# Side-chain preferences of a minibinder for archaeal translation initiation factor 6

The target is an archaeal translation initiation factor 6: MSVVRLNFSEIPYLGAFALATDDFLAVPSRLGKIPKRSSEALNVPMFKTLISESTLIGVLSAGNSNGVIVPDHIDTDENKLEEKLGIKVRRIPGKSTALGNQVLTNDNGAIVNPDLPDESLDTIEKTLEVPIKRSTLAGLKNVGASAVATNRGALLHIDVEEGELEIVEDFLNVPADIGTASSGVKYVGTCIVANSNGALIGENTTGPELGRIENTLGFT

The starting design is a 65-residue minibinder: MKVDLSKVKNKKDAKKAAKELFKEFKKENPDASDAKIEESVFLELYKNRKKIGFDTIYLLFDGVF

Backbone model:
């Protein structure tokens, strides 16, 4: 089954706590037992870790099949994470810590918070090895929180404007549609962990929400 | 002093409460990373989500931290 309902320790906002690519699933080492169905649904190995001593892996980091970006913080051990994941991991210069909230990426492109400085974008582009576009989603600068993207599709905040949706489709090279998750939450990137093989959604996600997620991310 | 979450009625109140919780938790744990403190604030707000009547996940994604 491509889309699985589950919670991490009774919390349905899975995207805040995990990072998935087509090569791996990173989950917190300190949030209790993570269901085995998580890695089975995404069909990738699961690695337990922390970012900067925090379980908020999805808030703090973003990544694709080429690399992972993490905060430039004294408590961030990018070398240990690189060894564990087998993929390049780079600290992004700047004061922003919530990189996963600010970057929406797949293997074709990345859309980033328009306020990120050029120095940050240079390192992000080198790490993810994809073209970068500054944009908002629904007028919001935290584009990674406002959408989830894979190499098959993107689900966006329900209030996204037509022009923003077109930017996502063109730049990430996937079809996009709008929706909610976790019983009406618009910040779908904080709710959903997905790759080309499957998706994890919170247990309180409704049937209509699940159907939209399946259709948009290409599981139907 | 503990932050009084019963008075949080909107996004502006929630942002203020989150910043106050951050200061309180950082004072209690001065050696903890800012990211770990942010996690603690999220979990405290999430624990009280039914009492404060708003979506606490929004606070993490409106740039409060």
């Amino acid at each position: 089954m491509s889309v699985v309902r589950l919670n991490f320790s009774e919390i349905p906002y899975l995207g805040a706590f995990a990072l998935a690519t087509d090569d791996f699933l990173a989950v917190p080492s300190r949030l209790g037992k993570i269901p085995k169905r998580s890695s089975e649904a995404l069909n990738v190995p699961m690695f337990k870790t922390l970012i900067s001593e925090s379980t908020l892996i999805g808030v703090l980091s973003a990544g694709n099949s080429n690399g992972v970006i993490v905060p430039d913080h004294i408590d961030t051990d990018e070398n240990k994470l690189e060894e564990k994941l087998g993929i390049k991991v780079r600290r992004i210069p700047g004061k922003s810590t919530a990189l996963g909230n600010q970057v929406l990426t797949n293997d074709n492109g990345a859309i980033v918070n328009p306020d990120l400085p050029d120095e940050s974008l240079d390192t992000i582009e080198k790490t993810l090895e994809v073209p970068i576009k500054r944009s908002t989603l629904a007028g919001l600068k935290n584009v990674g929180a406002s959408a989830v993207a894979t190499n098959r599709g993107a689900l966006l905040h329900i209030d996204v404007e037509e022009g923003e949706l077109e930017i996502v489709e063109d730049f990430l090279n996937v079809p996009a549609d709008i929706g909610t998750a976790s019983s009406g939450v618009k910040y779908v990137g904080t709710c959903i962990v997905a790759n080309s093989n499957g998706a994890l959604i919170g247990e309180n996600t409704t049937g209509p929400e699940l159907g939209r997620i399946e259709n948009t991310l290409g599981f139907t | 002093m503990k932050v009084d979450l019963s008075k949080v009625k909107n996004k502006k109140d929630a942002k203020k409460a989150a910043k106050e919780l951050f200061k309180e938790f950082k004072k209690e744990n001065p050696d903890a990373s800012d990211a770990k403190i942010e996690e603690s604030v999220f979990l405290e707000l999430y624990k009280n989500r039914k009492k404060i009547g708003f979506d606490t996940i929004y606070l993490l994604f409106d740039g409060v931290f």

The site consists largely of target loops. The binder's second helix runs from target Arg30, Thr55 and Leu56 towards Phe17 and Tyr13, while its third lies against Tyr13, Asn101, Asn142 and Tyr187. All structures and binding outcomes here are computed, not measured. Each mutant is made from and compared with the reference, the best design so far.

## The two contact helices

The first mutant combines S33T and Y46I. Binder Ser33 hydrogen-bonds to the backbone of target Ser52; Tyr46 bonds to the Glu10 backbone and lies against Ile11, Pro12 and Tyr13. Following these substitutions, predicted binding is much stronger, and the mutant becomes the reference. Thr33 keeps its bond and adds contact with target Glu53, while Ile46 retains only Tyr13. The pose shifts, bringing binder Leu43 onto target Phe17 and Arg49 to Tyr13. The smaller isoleucine may let the helix settle better, but neither substitution is isolated.

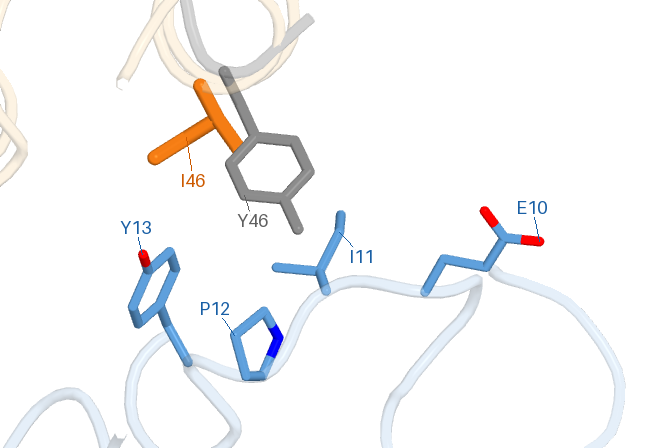
Y46I beside target Glu10, Ile11, Pro12 and Tyr13, with the old side chain gray, the new one orange and target residues blue. The close-ups each come from a single predicted structure, whose polar contacts are dashed; the description keeps to bonds found in a majority of the models.

Next come F42W, D55E, Y58N and L59I. Binder Phe42 contacts target Phe17 and Leu56, Asp55 contacts Tyr187, and Leu59 grazes it. Binder Tyr58 bonds to target Asn101 and rests on Ala145 and Thr190. This mutant is predicted to bind far more loosely. Trp42 loses Phe17, Asn58 only skims the surface, Glu55 keeps Tyr187 and Ile59 has no lasting contact. Reduced packing is a plausible cause.

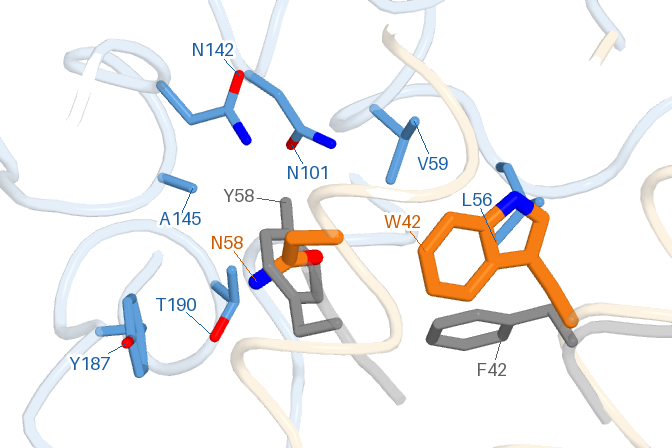
Y58N and F42W with target Leu56, Asn101, Ala145 and Thr190.

F54E replaces a binder ring lying on target Tyr13 and Val185. In the model it boosts binding, and it is carried forward. Glu54 hydrogen-bonds to Tyr13, and the pose shifts so that binder Ile57 and Tyr58 pack against that tyrosine while Ile46 reaches target Ile11. The carboxylate may suit the tyrosine's hydroxyl while leaving its ring free for other partners.

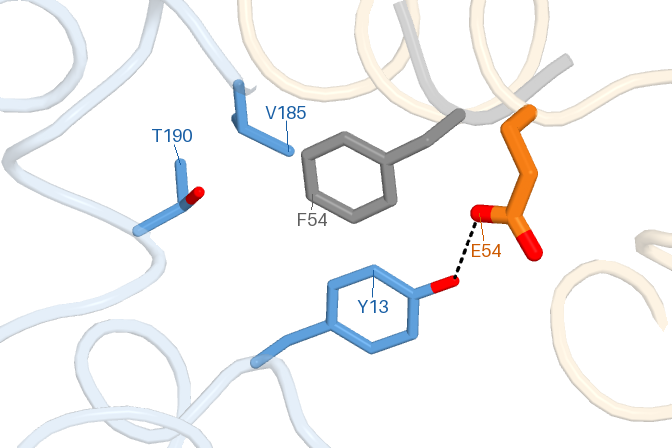
F54E with target Tyr13, Val185 and Thr190.

## Around target Arg30 and Thr55

E39D is paired with T56N. Binder Glu39 forms a salt bridge with target Arg30, hydrogen-bonds to the side chain and backbone of Thr55, and touches Leu56; binder Thr56 has no stable contact. Following these changes, predicted binding is much weaker. Asp39 keeps the salt bridge and Thr55 bonds and trades Leu56 for Ser54, while Asn56 stays off the target. Binder Thr33 exchanges its bond to Ser52 for one to Glu53. These contacts do not readily explain so large a loss.

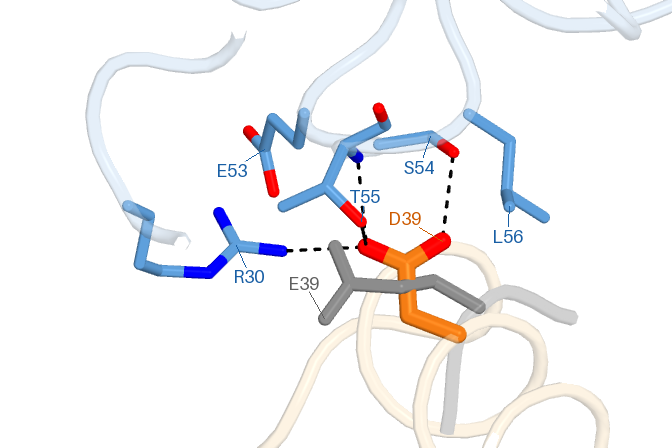
E39D with target Arg30, Ser54, Thr55 and Leu56.

The same shortening of Glu39 is then combined with K12E, on the first helix and clear of the target. Here the modelled binding is far looser. Asp39 still pairs with Arg30 but lacks the bond to the Thr55 backbone, and binder Thr33 and Ala35 lose target Ser52. Glu12 makes no steady contact. A weaker hold on the Ser52 loop may contribute, though either substitution could be responsible.

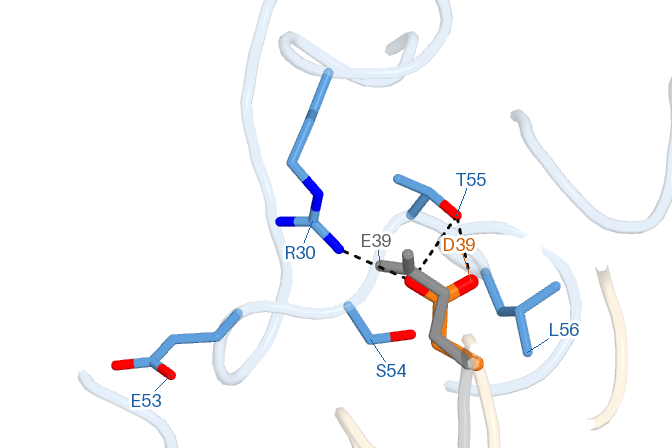
E39D beside target Arg30, Thr55 and Leu56.

E39S removes the charge facing Arg30, and the accompanying Y58I replaces a ring now resting on target Tyr13, Val185 and Tyr187. Together they sharply reduce predicted binding. Ser39 touches Ser54 and Leu56 without the salt bridge or Thr55 bonds, and Ile58 keeps only Tyr187. Losing the acid's polar network is a likely cost, although position 58 changes too.

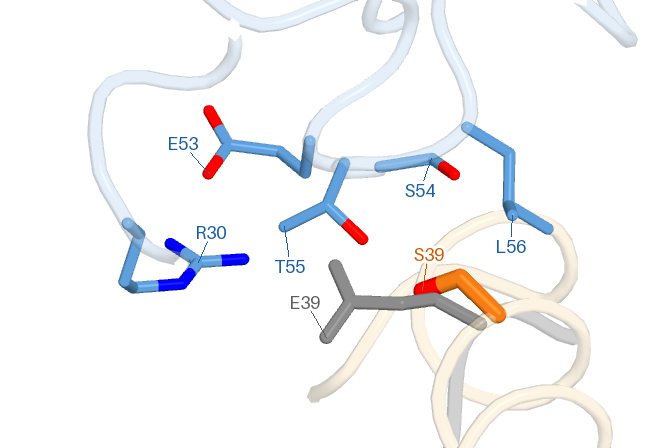
E39S with target Arg30, Ser54, Thr55 and Leu56.

## The binder's tail and the two ends of the site

V64F enlarges a tail residue that has no steady target contact. Following this substitution, the binder is expected to bind more weakly. Phe64 finds no partner either. Despite new contacts elsewhere, binder Ile57 and Phe61 leave target Tyr13 and Ile46 leaves Ile11, suggesting an indirect effect on how the helices sit.

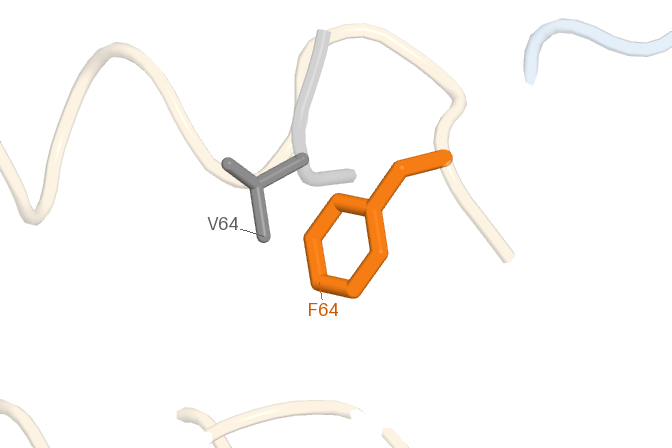
V64F, with the old binder laid onto the new pose and no target residue near enough to draw.

Another mutant joins A35G, K36R, E39D and Y58F. Binder Ala35 contacts target Ser52 and Ile74, and Lys36 lies against Glu53 and the like-charged Arg30. Glu39 holds Arg30 and Thr55, and Tyr58 spans Tyr13, Val185 and Tyr187. The computed binding is much looser. Gly35 scarcely reaches the target and Arg36 remains beside Arg30, while Asp39 and Phe58 preserve most earlier contacts. Glycine may cost both packing and helix stability, but its share is unresolved.

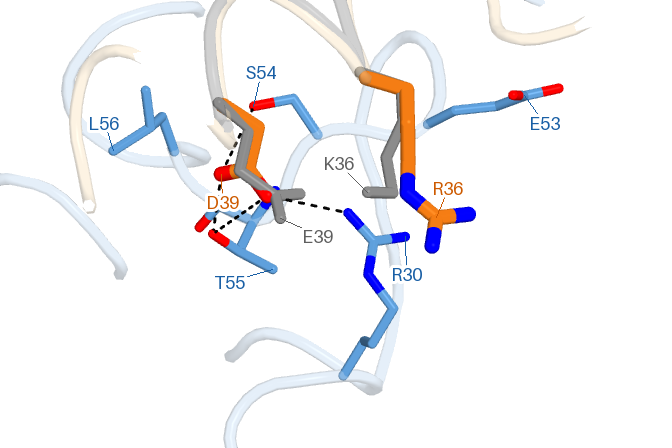
E39D and K36R with target Arg30, Glu53, Ser54 and Thr55.

G63L and F65H alter the tail, where binder Gly63 brushes target Asn142 and the Phe65 backbone bonds to Asn101. The pair reduces predicted binding. Leu63 has no stable contact, and His65 only grazes target Thr97. Binder Phe61 takes over the Asn101 bond but loses Tyr13 and Ala16, so the altered tail may disturb the third helix's packing.

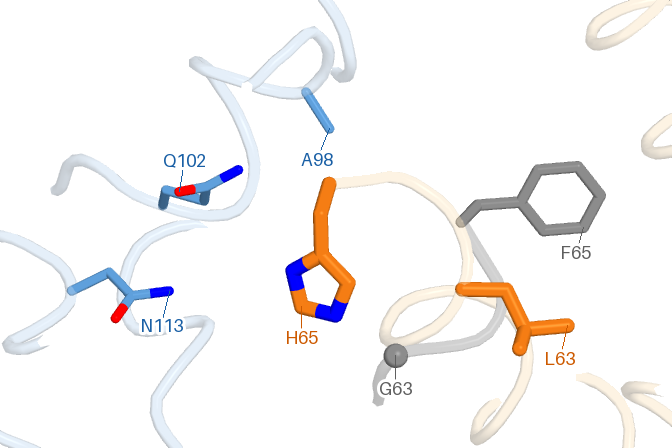
F65H and G63L near target Ala98, Gln102 and Asn113, with the old binder laid onto the new pose.

E38P is tested with F61R. Binder Glu38 lightly touches target Leu56 and Thr97; Phe61 packs against Tyr13, Ala16 and Thr190 and bonds through its backbone to Asn142. Following these substitutions, predicted binding is far weaker. No reliable pose emerges, so new contacts cannot be assigned. Proline could disrupt the second helix, and arginine could be poorly accommodated on a largely nonpolar patch.

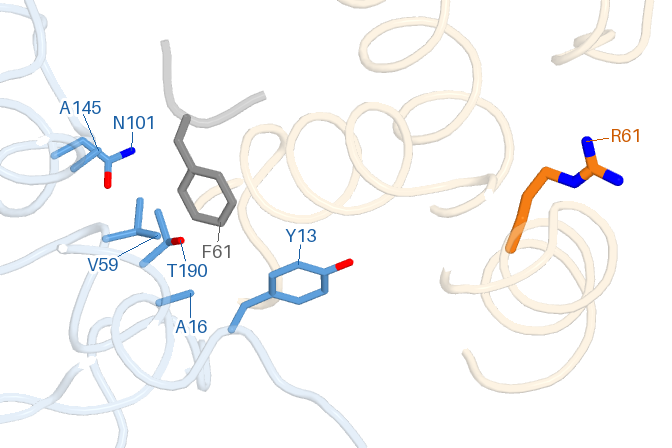
F61R laid onto the earlier design's pose, with target Tyr13, Ala16, Val59 and Thr190.

K36R returns with D62W. Binder Lys36 sits by target Arg30 and Glu53, while Asp62 skims Leu140, Lys141 and Asn142. This mutant is predicted to bind about as tightly as the reference, which is retained. Arg36 stays near Arg30, and Trp62 spreads across target Tyr13, Ala16, Val59, Asn101, Ala145 and Thr190. Binder Ile57 and Tyr58 lose Tyr13, however, and Leu43 loses Phe17, so the new packing may merely replace the old.

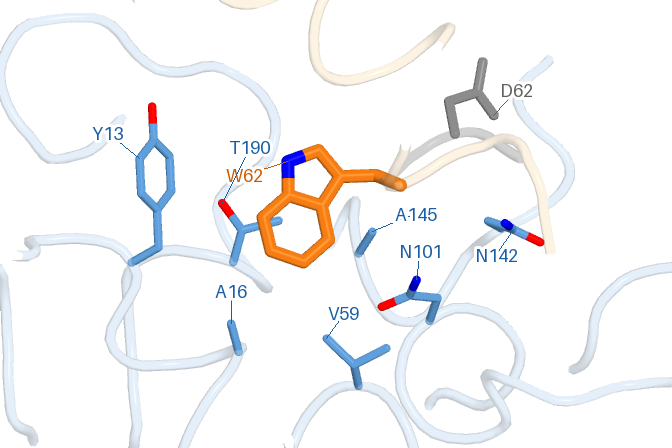
D62W with target Tyr13, Ala16, Val59, Asn101, Ala145 and Thr190.

## The Ser52 loop and the Tyr187 surface

A35S, E39D, Y58E and F61V are introduced together. Binder Ala35 rests on target Ser52 and Ile74, and Glu39 engages Arg30 and Thr55. The rings of Tyr58 and Phe61 share target Tyr13, reaching Tyr187 and Thr190 respectively. The combination boosts predicted binding and becomes the reference.

In the shifted pose, Ser35 bonds to the Ser52 backbone in place of Thr33, and Asp39 links Arg30, Ser54 and Thr55. Glu58 hydrogen-bonds to Tyr187. Val61 packs against Asn142, Ala145 and Tyr187, its backbone bonding to Asn101 and Asn142. Smaller side chains may let both helices fit differently. Since E39D also appears in much weaker mutants, its value may depend on its companions.

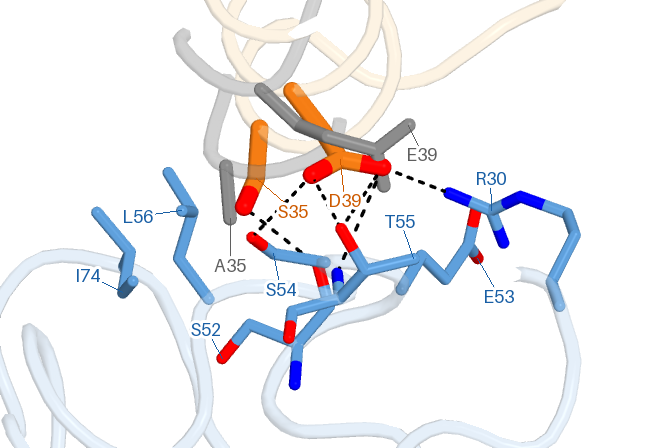
E39D and A35S with target Arg30, Ser52, Ser54, Thr55 and Ile74.

V64F is tried on this reference, where binder Val64 just reaches target Thr97. Following the substitution, modelled binding is much weaker. Phe64 again has no steady partner, while binder Leu60 loses Tyr13 and Lys36 loses Arg30. The ring appears to unsettle the interface indirectly, by a route the contacts do not reveal.

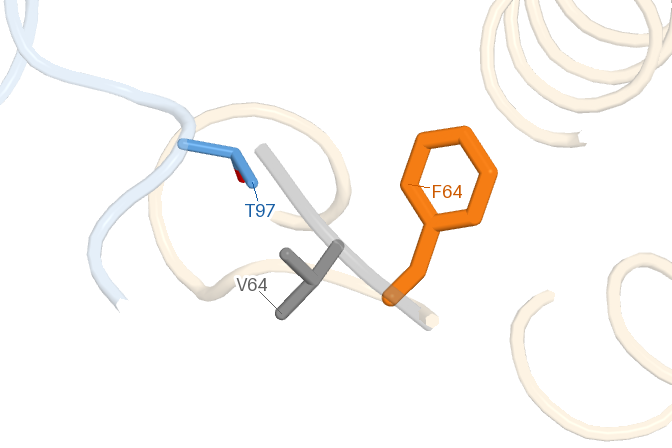
V64F beside target Thr97.

A32K and T56N change binder residues that both lack stable target contacts. The mutant is predicted to bind far more loosely. Neither new side chain engages the target, yet binder Arg49 loses its bond to Glu10, Glu58 its bond to Tyr187, and Ile57 its contact with Tyr13. Both mutants containing T56N fare poorly, hinting that Thr56 supports the third helix, although it is never changed alone.

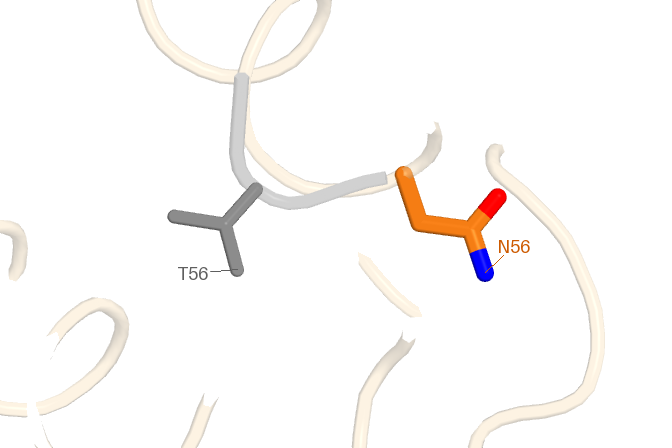
T56N, with the old binder laid onto the new pose and no target residue within drawing range.

S35A, combined with V64F, removes the hydroxyl that bonds to the target Ser52 backbone and replaces the valine near Thr97. Predicted binding is greatly reduced. Ala35 only brushes the target, Phe64 remains unengaged, and binder Glu58 loses its Tyr187 bond. Because V64F alone causes a large loss, the serine's contribution cannot be established.

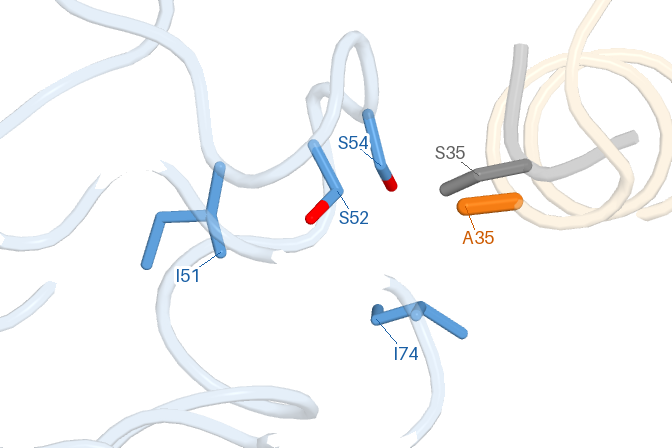
S35A with target Ile51, Ser52, Ser54 and Ile74.

L60M replaces a binder leucine that lies on target Tyr13 and bonds through its backbone to Asn101. Following this change, expected binding is weaker. Met60 keeps the backbone bond but contacts target Ala16 instead of Tyr13. The branched leucine probably fits the aromatic ring better than flexible methionine does.

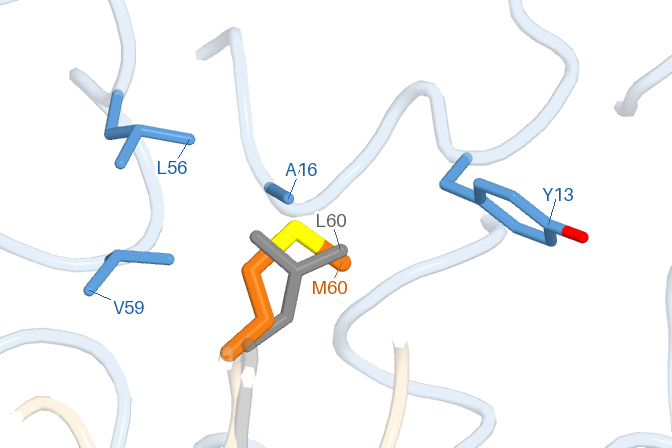
L60M with target Tyr13, Ala16, Leu56 and Val59.

## What the target asks of a binder

The best design carries S33T, A35S, E39D, Y46I, F54E, Y58E and F61V. It has a confidently modelled interface and is predicted to bind much more strongly than the starting design.

Its sequence is: MKVDLSKVKNKKDAKKAAKELFKEFKKENPDATDSKIEDSVFLELIKNRKKIGEDTIELLVDGVF

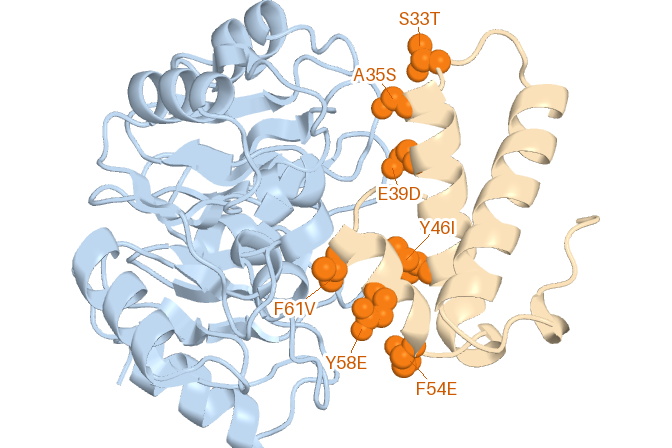
The final complex, with the target pale blue, the binder pale orange and side chains that differ from the start shown as orange spheres.

The predictions favor an acid at binder position 39, facing target Arg30 and Thr55, with small hydroxyl side chains at 33 and 35 beside Ser52 and Glu53. They favor a nonpolar middle, where binder Phe42, Leu43, Ile46, Ile57 and Leu60 cover target Ile11, Tyr13, Phe17, Leu31 and Leu56, edged by binder Arg49 bonding to the Glu10 backbone. Along the third helix, they prefer glutamate to phenylalanine at 54. Glu58 facing target Tyr187 and a compact Val61 are favored as part of a set with Ser35 and Asp39, with the backbone at 60 and 61 bonding to target Asn101 and Asn142.

The clearest substitutions to avoid are phenylalanine at 64 and methionine at 60. Asparagine at 56, serine at 39, proline at 38 and arginine at 61 are also suspect, though tested only in combinations. Added bulk brings no predicted gain by itself, and even positions that do not touch the target can influence the modelled fit.